Engineer: The target is a PqqD family protein from an unclassified Deltaproteobacterium.
Target sequence: MNGNPVQVEGLEINEVVDGFIIYDSKTDRVHVLNHTAAFILQLCNGKHSIEEILEITQKAYSLPSIPEAEIREHVDRLTKEGLIRYD
Starting minibinder sequence: SEREEIKKFVKAIKEILVENPDMTAKEFVEVFYRELKNLSKEVAEKLKKLVKNKKPSTIVKIFIDLAKELQ

This is the structural model for those sequences.
Amino acid sequence: MNGNPVQVEGLEINEVVDGFIIYDSKTDRVHVLNHTAAFILQLCNGKHSIEEILEITQKAYSLPSIPEAEIREHVDRLTKEGLIRYD
Amino acid sequence: SEREEIKKFVKAIKEILVENPDMTAKEFVEVFYRELKNLSKEVAEKLKKLVKNKKPSTIVKIFIDLAKELQ
């Protein structure tokens, strides 16, 4: 049933020192993300499976192996905070 | 200095946001005003003037602008 993750509408994404502050105009909520979480959020465009996000992130950060648990934790937090949904 | 006081103010609020993800704009305003107490009177009054009579969502955006200026 789960499709690919996609960023919800209405997010104002703002780069600041040491991370990002996101204002969600539809829920009137404020979020803080580090650079890794924000990078993953940008990949959530409905065109990438979770497995593809793992691979893309590994390559982007030149990691010797996929840090699957860490990346899945970021995706879980993005989901729980309402920043992504599954299509 | 004023700049250093505002940097610490921004950092303190960002840390609170990290510990309380998913904060509403209304809750953010409460944090914003509470943290003003840690500033000198002069700096706190300047920030109060910036946010006077503004909606919670606008105060969030003003804070974001402050955070961007200190990059």

Analyst: Every structure and every effect on binding discussed here is a structure prediction model's output, presumably a reasonable guess, and nothing has been measured.

Engineer: With the starting design as the baseline, take the A25S mutant. Residue 25 opens the binder's helix 2. What does the substitution do?

Analyst: It is predicted to be harmless, ranking about level with the baseline, which stays as it is. A25 pairs backbone to backbone with the target's D28 and packs against it. S25 keeps the pairing and adds a hydrogen bond to D28, while the binder's S57 loses its packing on the target's Y23. Serine is nearly as small as alanine, which may be why so little changes.

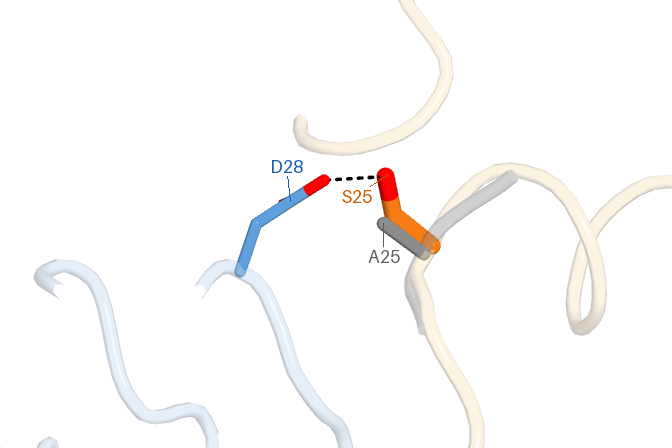
Close-up of A25S beside the target's D28, with the old side chain in gray, the new one in orange and the target's residues in blue. Here and below, any dashes link polar atoms that lie close in one sampled model; the description keeps to bonds found in a majority of the models.

Engineer: Next is T24K, in the binder's short strand 1. How does that mutant rank?

Analyst: About the same, so the baseline stands. T24 packs against the target's R29, and K24 still does. The new side chain also brings a positive charge close to R29, which is positive too. Any benefit from a longer side chain is perhaps offset by that repulsion.

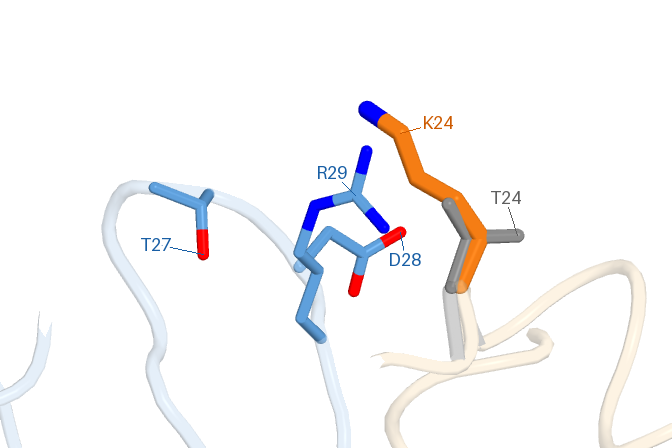
Close-up of T24K with the target's T27, D28 and R29.

Engineer: Back to residue 25, now with a large aromatic side chain: A25Y. What is the predicted effect?

Analyst: Negative; the mutant ranks worse and is dropped. The contacts alone don't explain it. Y25 keeps the backbone pairing with the target's D28, packs on Y23, D28 and R29, and its side chain hydrogen-bonds to the backbone of D24. That is more contact than A25 makes. One possible reading is that a side chain this big is costly to fit here.

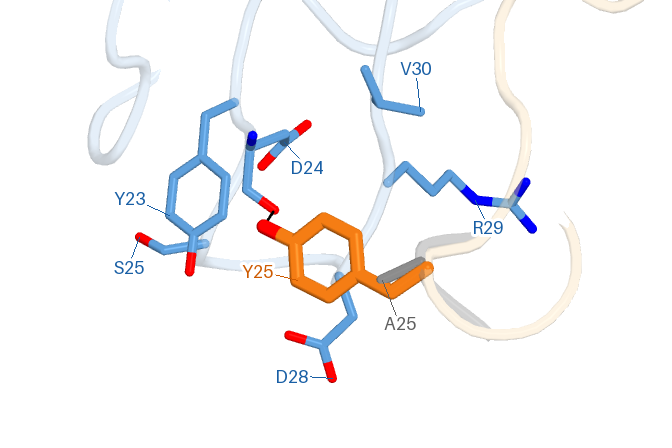
Close-up of A25Y with the target's Y23, D24, S25, D28, R29 and V30.

Engineer: D22 sits at the start of the binder's strand 1. What happens with D22W?

Analyst: This one is predicted to bind worse, and the baseline is kept. D22 forms a salt bridge with the target's R29, packs on R29 and H31, and makes a backbone hydrogen bond to R29. W22 retains only that last bond and packs on K80 and E81 instead. A large, mostly nonpolar ring among charged side chains is probably a poor match, though this mutant can't separate that from the loss of the salt bridge.

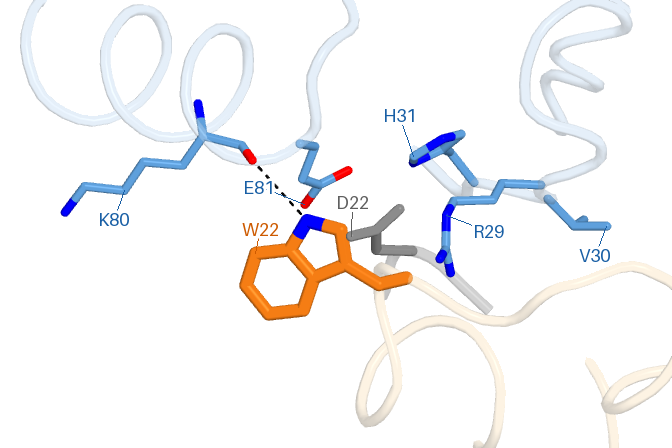
Close-up of D22W with the target's R29, V30, H31, K80 and E81.

Engineer: And F63Y, in helix 4?

Analyst: No real change in rank, so the baseline carries on. F63 packs on the target's I21, and Y63 does the same. The aromatic ring is likely what counts, since the added hydroxyl makes no contact of its own.

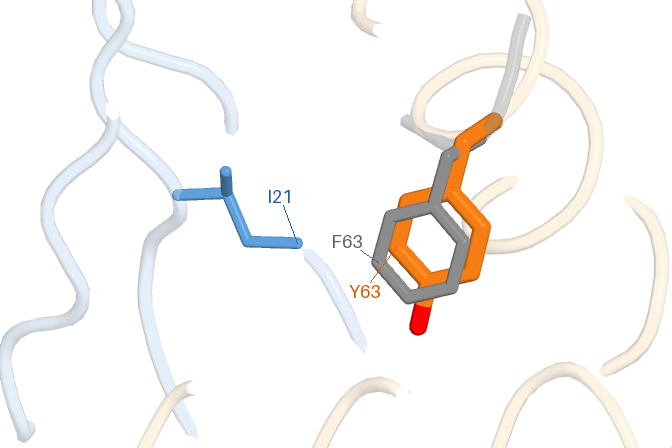
Close-up of F63Y beside the target's I21.

Engineer: Residue 22 again, this time with no side chain at all: D22G. Where does it rank?

Analyst: Better, so D22G is carried forward and becomes part of the new baseline. The salt bridge to the target's R29 goes, as does the packing on R29 and H31. G22 keeps its backbone hydrogen bond to R29 and gains backbone-to-backbone pairing with V30. Elsewhere, the binder's Q71 loses its hydrogen bond to the backbone of E15 and its packing on V16. The removal of a side chain may let the two strands pair more fully. It also suggests that losing the salt bridge isn't enough to explain the result for W22.

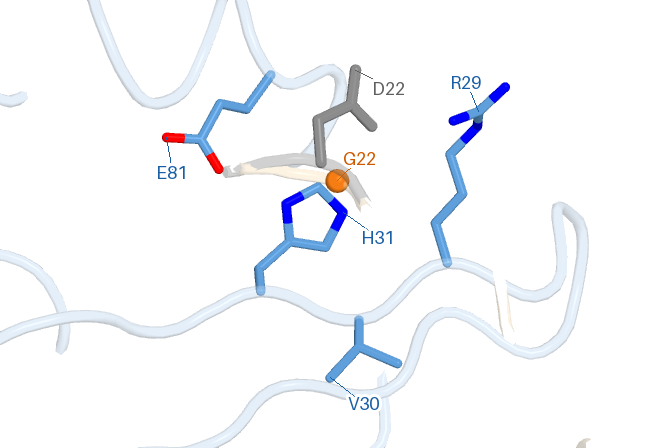
Close-up of D22G with the target's R29, V30, H31 and E81.

Engineer: On that baseline, what does K48L do in helix 3?

Analyst: It is predicted to be harmless, with no gain either, and the baseline is unchanged. Neither K48 nor L48 has a lasting contact with the target, so the substitution has little at the interface to alter.

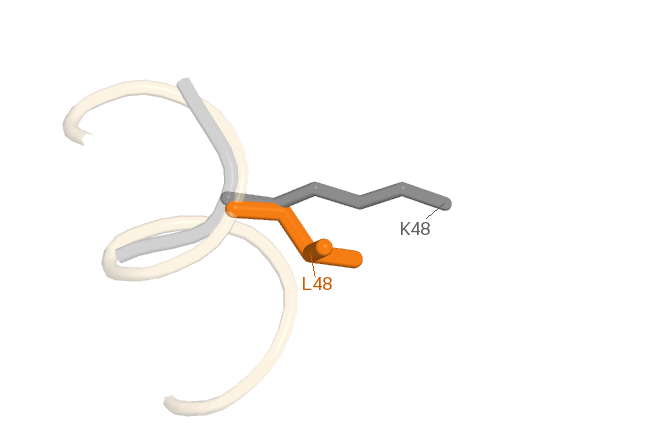
Close-up of K48L, with no target residue near enough to be drawn.

Engineer: L17 lies on helix 1. How does L17Q fare?

Analyst: It ranks worse and is not kept. L17 packs on two of the target's valines, V30 and V32, whereas Q17 packs on V32 alone. A polar side chain is presumably less at home against those nonpolar neighbors.

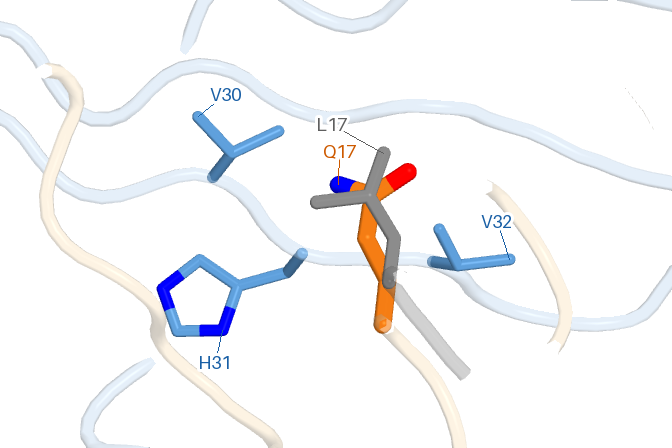
Close-up of L17Q with the target's V30, H31 and V32.

Engineer: S57, on helix 4, is small and polar. What about S57L?

Analyst: The predicted effect is negative, and the baseline remains. S57 makes only slight contact with the target's Y23 and D28. L57 packs properly on Y23, but the binder's V60 and K61 both lose their packing on that same tyrosine. The bulkier leucine may simply be crowding out its neighbors.

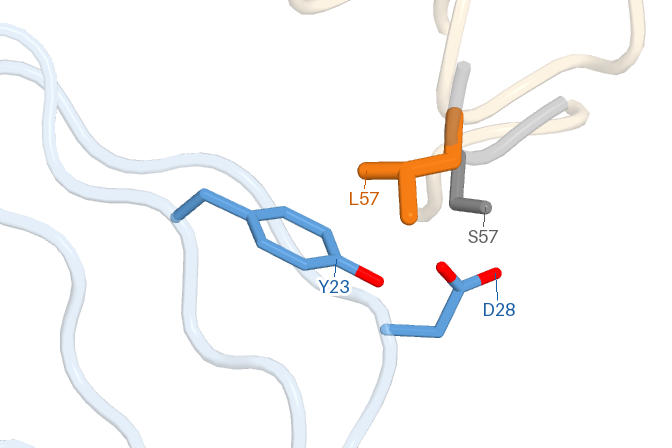
Close-up of S57L with the target's Y23 and D28.

Engineer: Near the start of helix 1 is K7. What does K7L do?

Analyst: It is predicted to be helpful: the mutant ranks better, and K7L joins D22G in the baseline. K7 has no steady contact with the target, while L7 packs on V17, one nonpolar side chain against another, which is the likely source of the gain. Other binder residues pick up contacts as well. K11 forms a salt bridge with the target's D18, the side chain of K14 hydrogen-bonds to the backbone of D18, and A67 pairs backbone to backbone with V17.

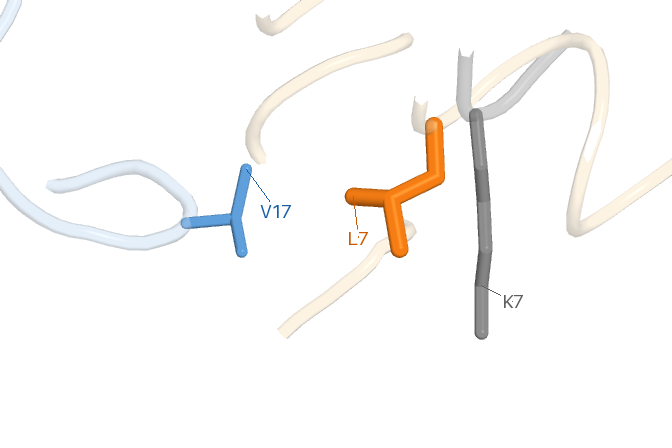
Close-up of K7L beside the target's V17.

Engineer: Does K14, also on helix 1, tolerate K14M?

Analyst: Yes, it ranks about the same, and the baseline keeps its lysine. The side chain of K14 hydrogen-bonds to the backbone of the target's V17 and D18. M14 gives that up and packs on V16 and I21. Nonpolar contact seems to make up for the lost polar contact.

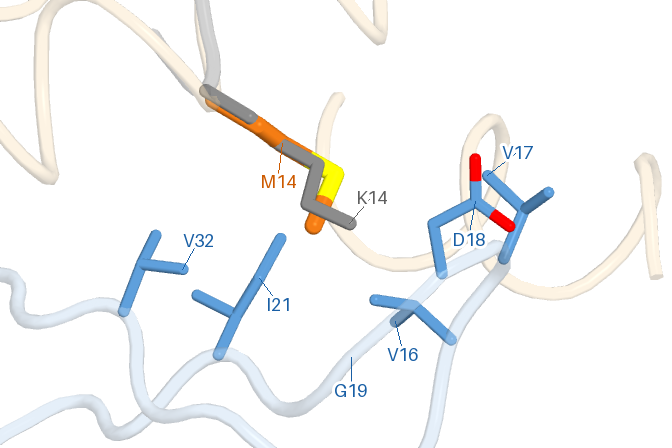
Close-up of K14M with the target's V16, V17, D18, G19, I21 and V32.

Engineer: M23 is in strand 1, beside G22. How does M23E rank?

Analyst: Worse, so the baseline holds. Both M23 and E23 pair backbone to backbone with the target's V30, which means the pairing isn't what separates them. With E23, the binder's K11 loses its salt bridge to D18, and A25 no longer packs on D28. A negative charge in place of a nonpolar side chain near V30 may be unfavorable, but the contacts don't settle it.

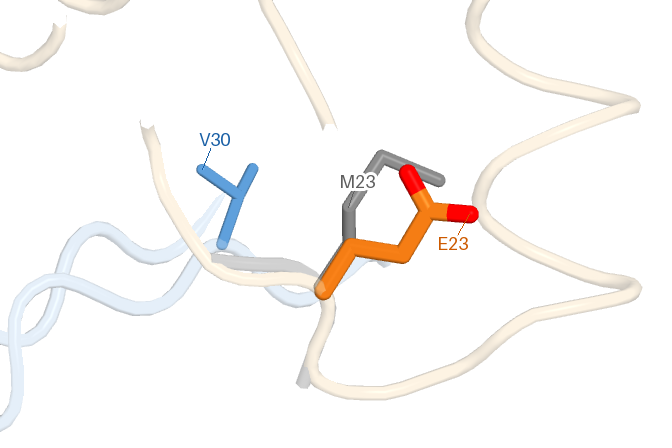
Close-up of M23E beside the target's V30.

Engineer: Return to residue 17 with a branched nonpolar side chain, L17I. What is the effect?

Analyst: Roughly neutral, and the baseline keeps leucine. I17 still packs on the target's V30 and V32 and adds H31. The binder's K14 gains packing on V32, and M23 and F28 gain packing on V30, but G22 loses its backbone pairing with V30. The nonpolar character is preserved, which probably accounts for the similar rank.

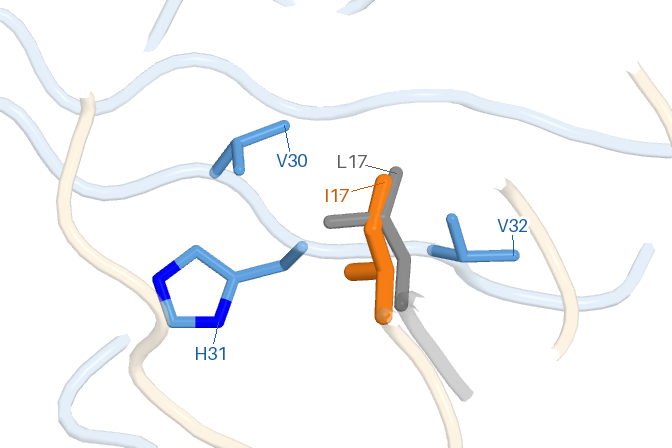
Close-up of L17I with the target's V30, H31 and V32.

Engineer: A25R puts a long positive side chain next to the target's D28. What do the predictions say?

Analyst: It is predicted to be very harmful, ranking far below the baseline, which stays. Locally that looks surprising: R25 keeps the backbone pairing and the packing, and adds a salt bridge with D28. Yet contacts are lost on helix 1, namely L7's packing on V17, K11's salt bridge with D18 and K14's hydrogen bond to the backbone of D18. As with Y25, the size of the side chain is a plausible culprit.

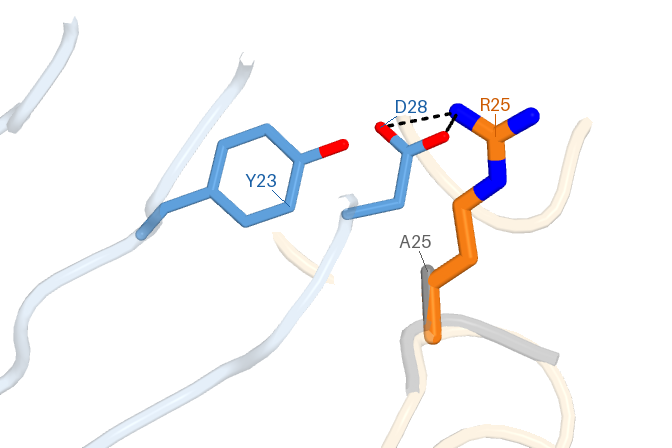
Close-up of A25R with the target's Y23 and D28.

Engineer: And L17V, a shorter nonpolar choice at residue 17?

Analyst: It comes out level with the baseline, which is retained. V17 in the binder packs on the target's V30, H31 and V32. K14 gains packing on V32 and F28 on V30, while G22 again loses its backbone pairing with V30. Like isoleucine, valine keeps the site nonpolar, and that appears to be enough.

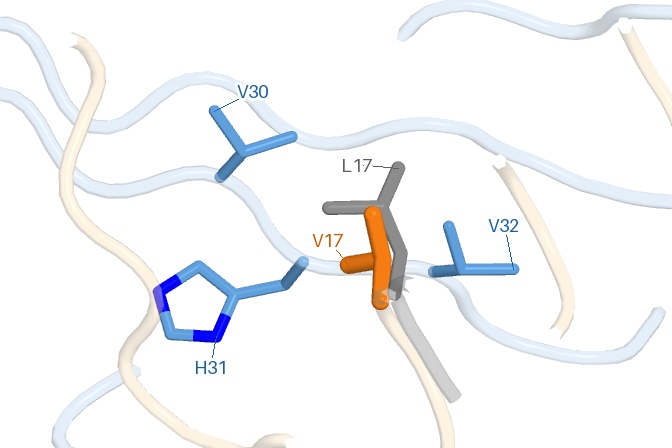
Close-up of L17V with the target's V30, H31 and V32.

Engineer: I64 is on helix 4. What becomes of I64K?

Analyst: It ranks far worse, and the baseline stays. I64 packs on the target's N14 and I21. With K64, the model can't settle on a binding arrangement it trusts, so there are no reliable contacts to compare. Putting a positive charge where a nonpolar side chain meets I21 is the likely problem.

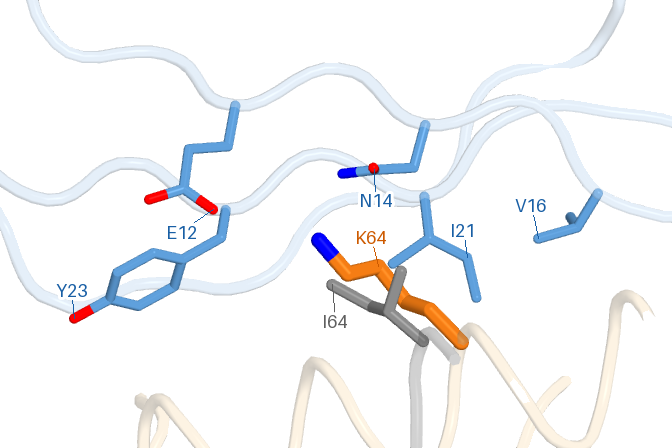
Close-up of I64K with the target's E12, N14, V16, I21 and Y23.

Engineer: Which design ends up on top?

Analyst: The baseline carrying D22G and K7L. It is predicted to bind far better than the starting design, and its modelled interface is confident.
Final sequence: SEREEILKFVKAIKEILVENPGMTAKEFVEVFYRELKNLSKEVAEKLKKLVKNKKPSTIVKIFIDLAKELQ

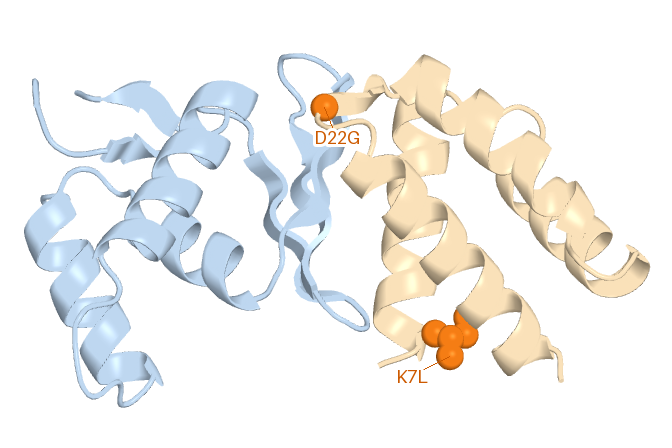
The whole final complex, with the target in pale blue, the binder in pale orange, and the side chains that differ from the start as orange spheres.

Engineer: So what does this target want from a binder?

Analyst: The predictions favor nonpolar side chains on the two helices that flank the strand. At 17, leucine, isoleucine and valine rank alike against the target's V30 and V32, while glutamine ranks worse. Isoleucine suits 64 and lysine does not; an aromatic ring serves at 63, against I21; and leucine at 7 gains V17.

Along the strand, backbone pairing with R29 and V30 matters more than side-chain reach. Glycine is favored at 22 over aspartate, and tryptophan is worse than aspartate. Methionine is preferred to glutamate at 23, for reasons that remain unclear.

Small residues are favored at 25, where alanine and serine rank alike, and at 57, where serine beats leucine. The predictions advise against bulk at either site, even when it adds a contact: Y25, R25 and L57 all do so, and all rank worse.

Some positions are forgiving: 14 accepts lysine or methionine, 24 threonine or lysine, and 48 lysine or leucine. K61 with the target's E12, K68 with N14, and Q71 with the backbone of E15 supply polar contacts in the final model, but no substitution tests them, so their importance is open.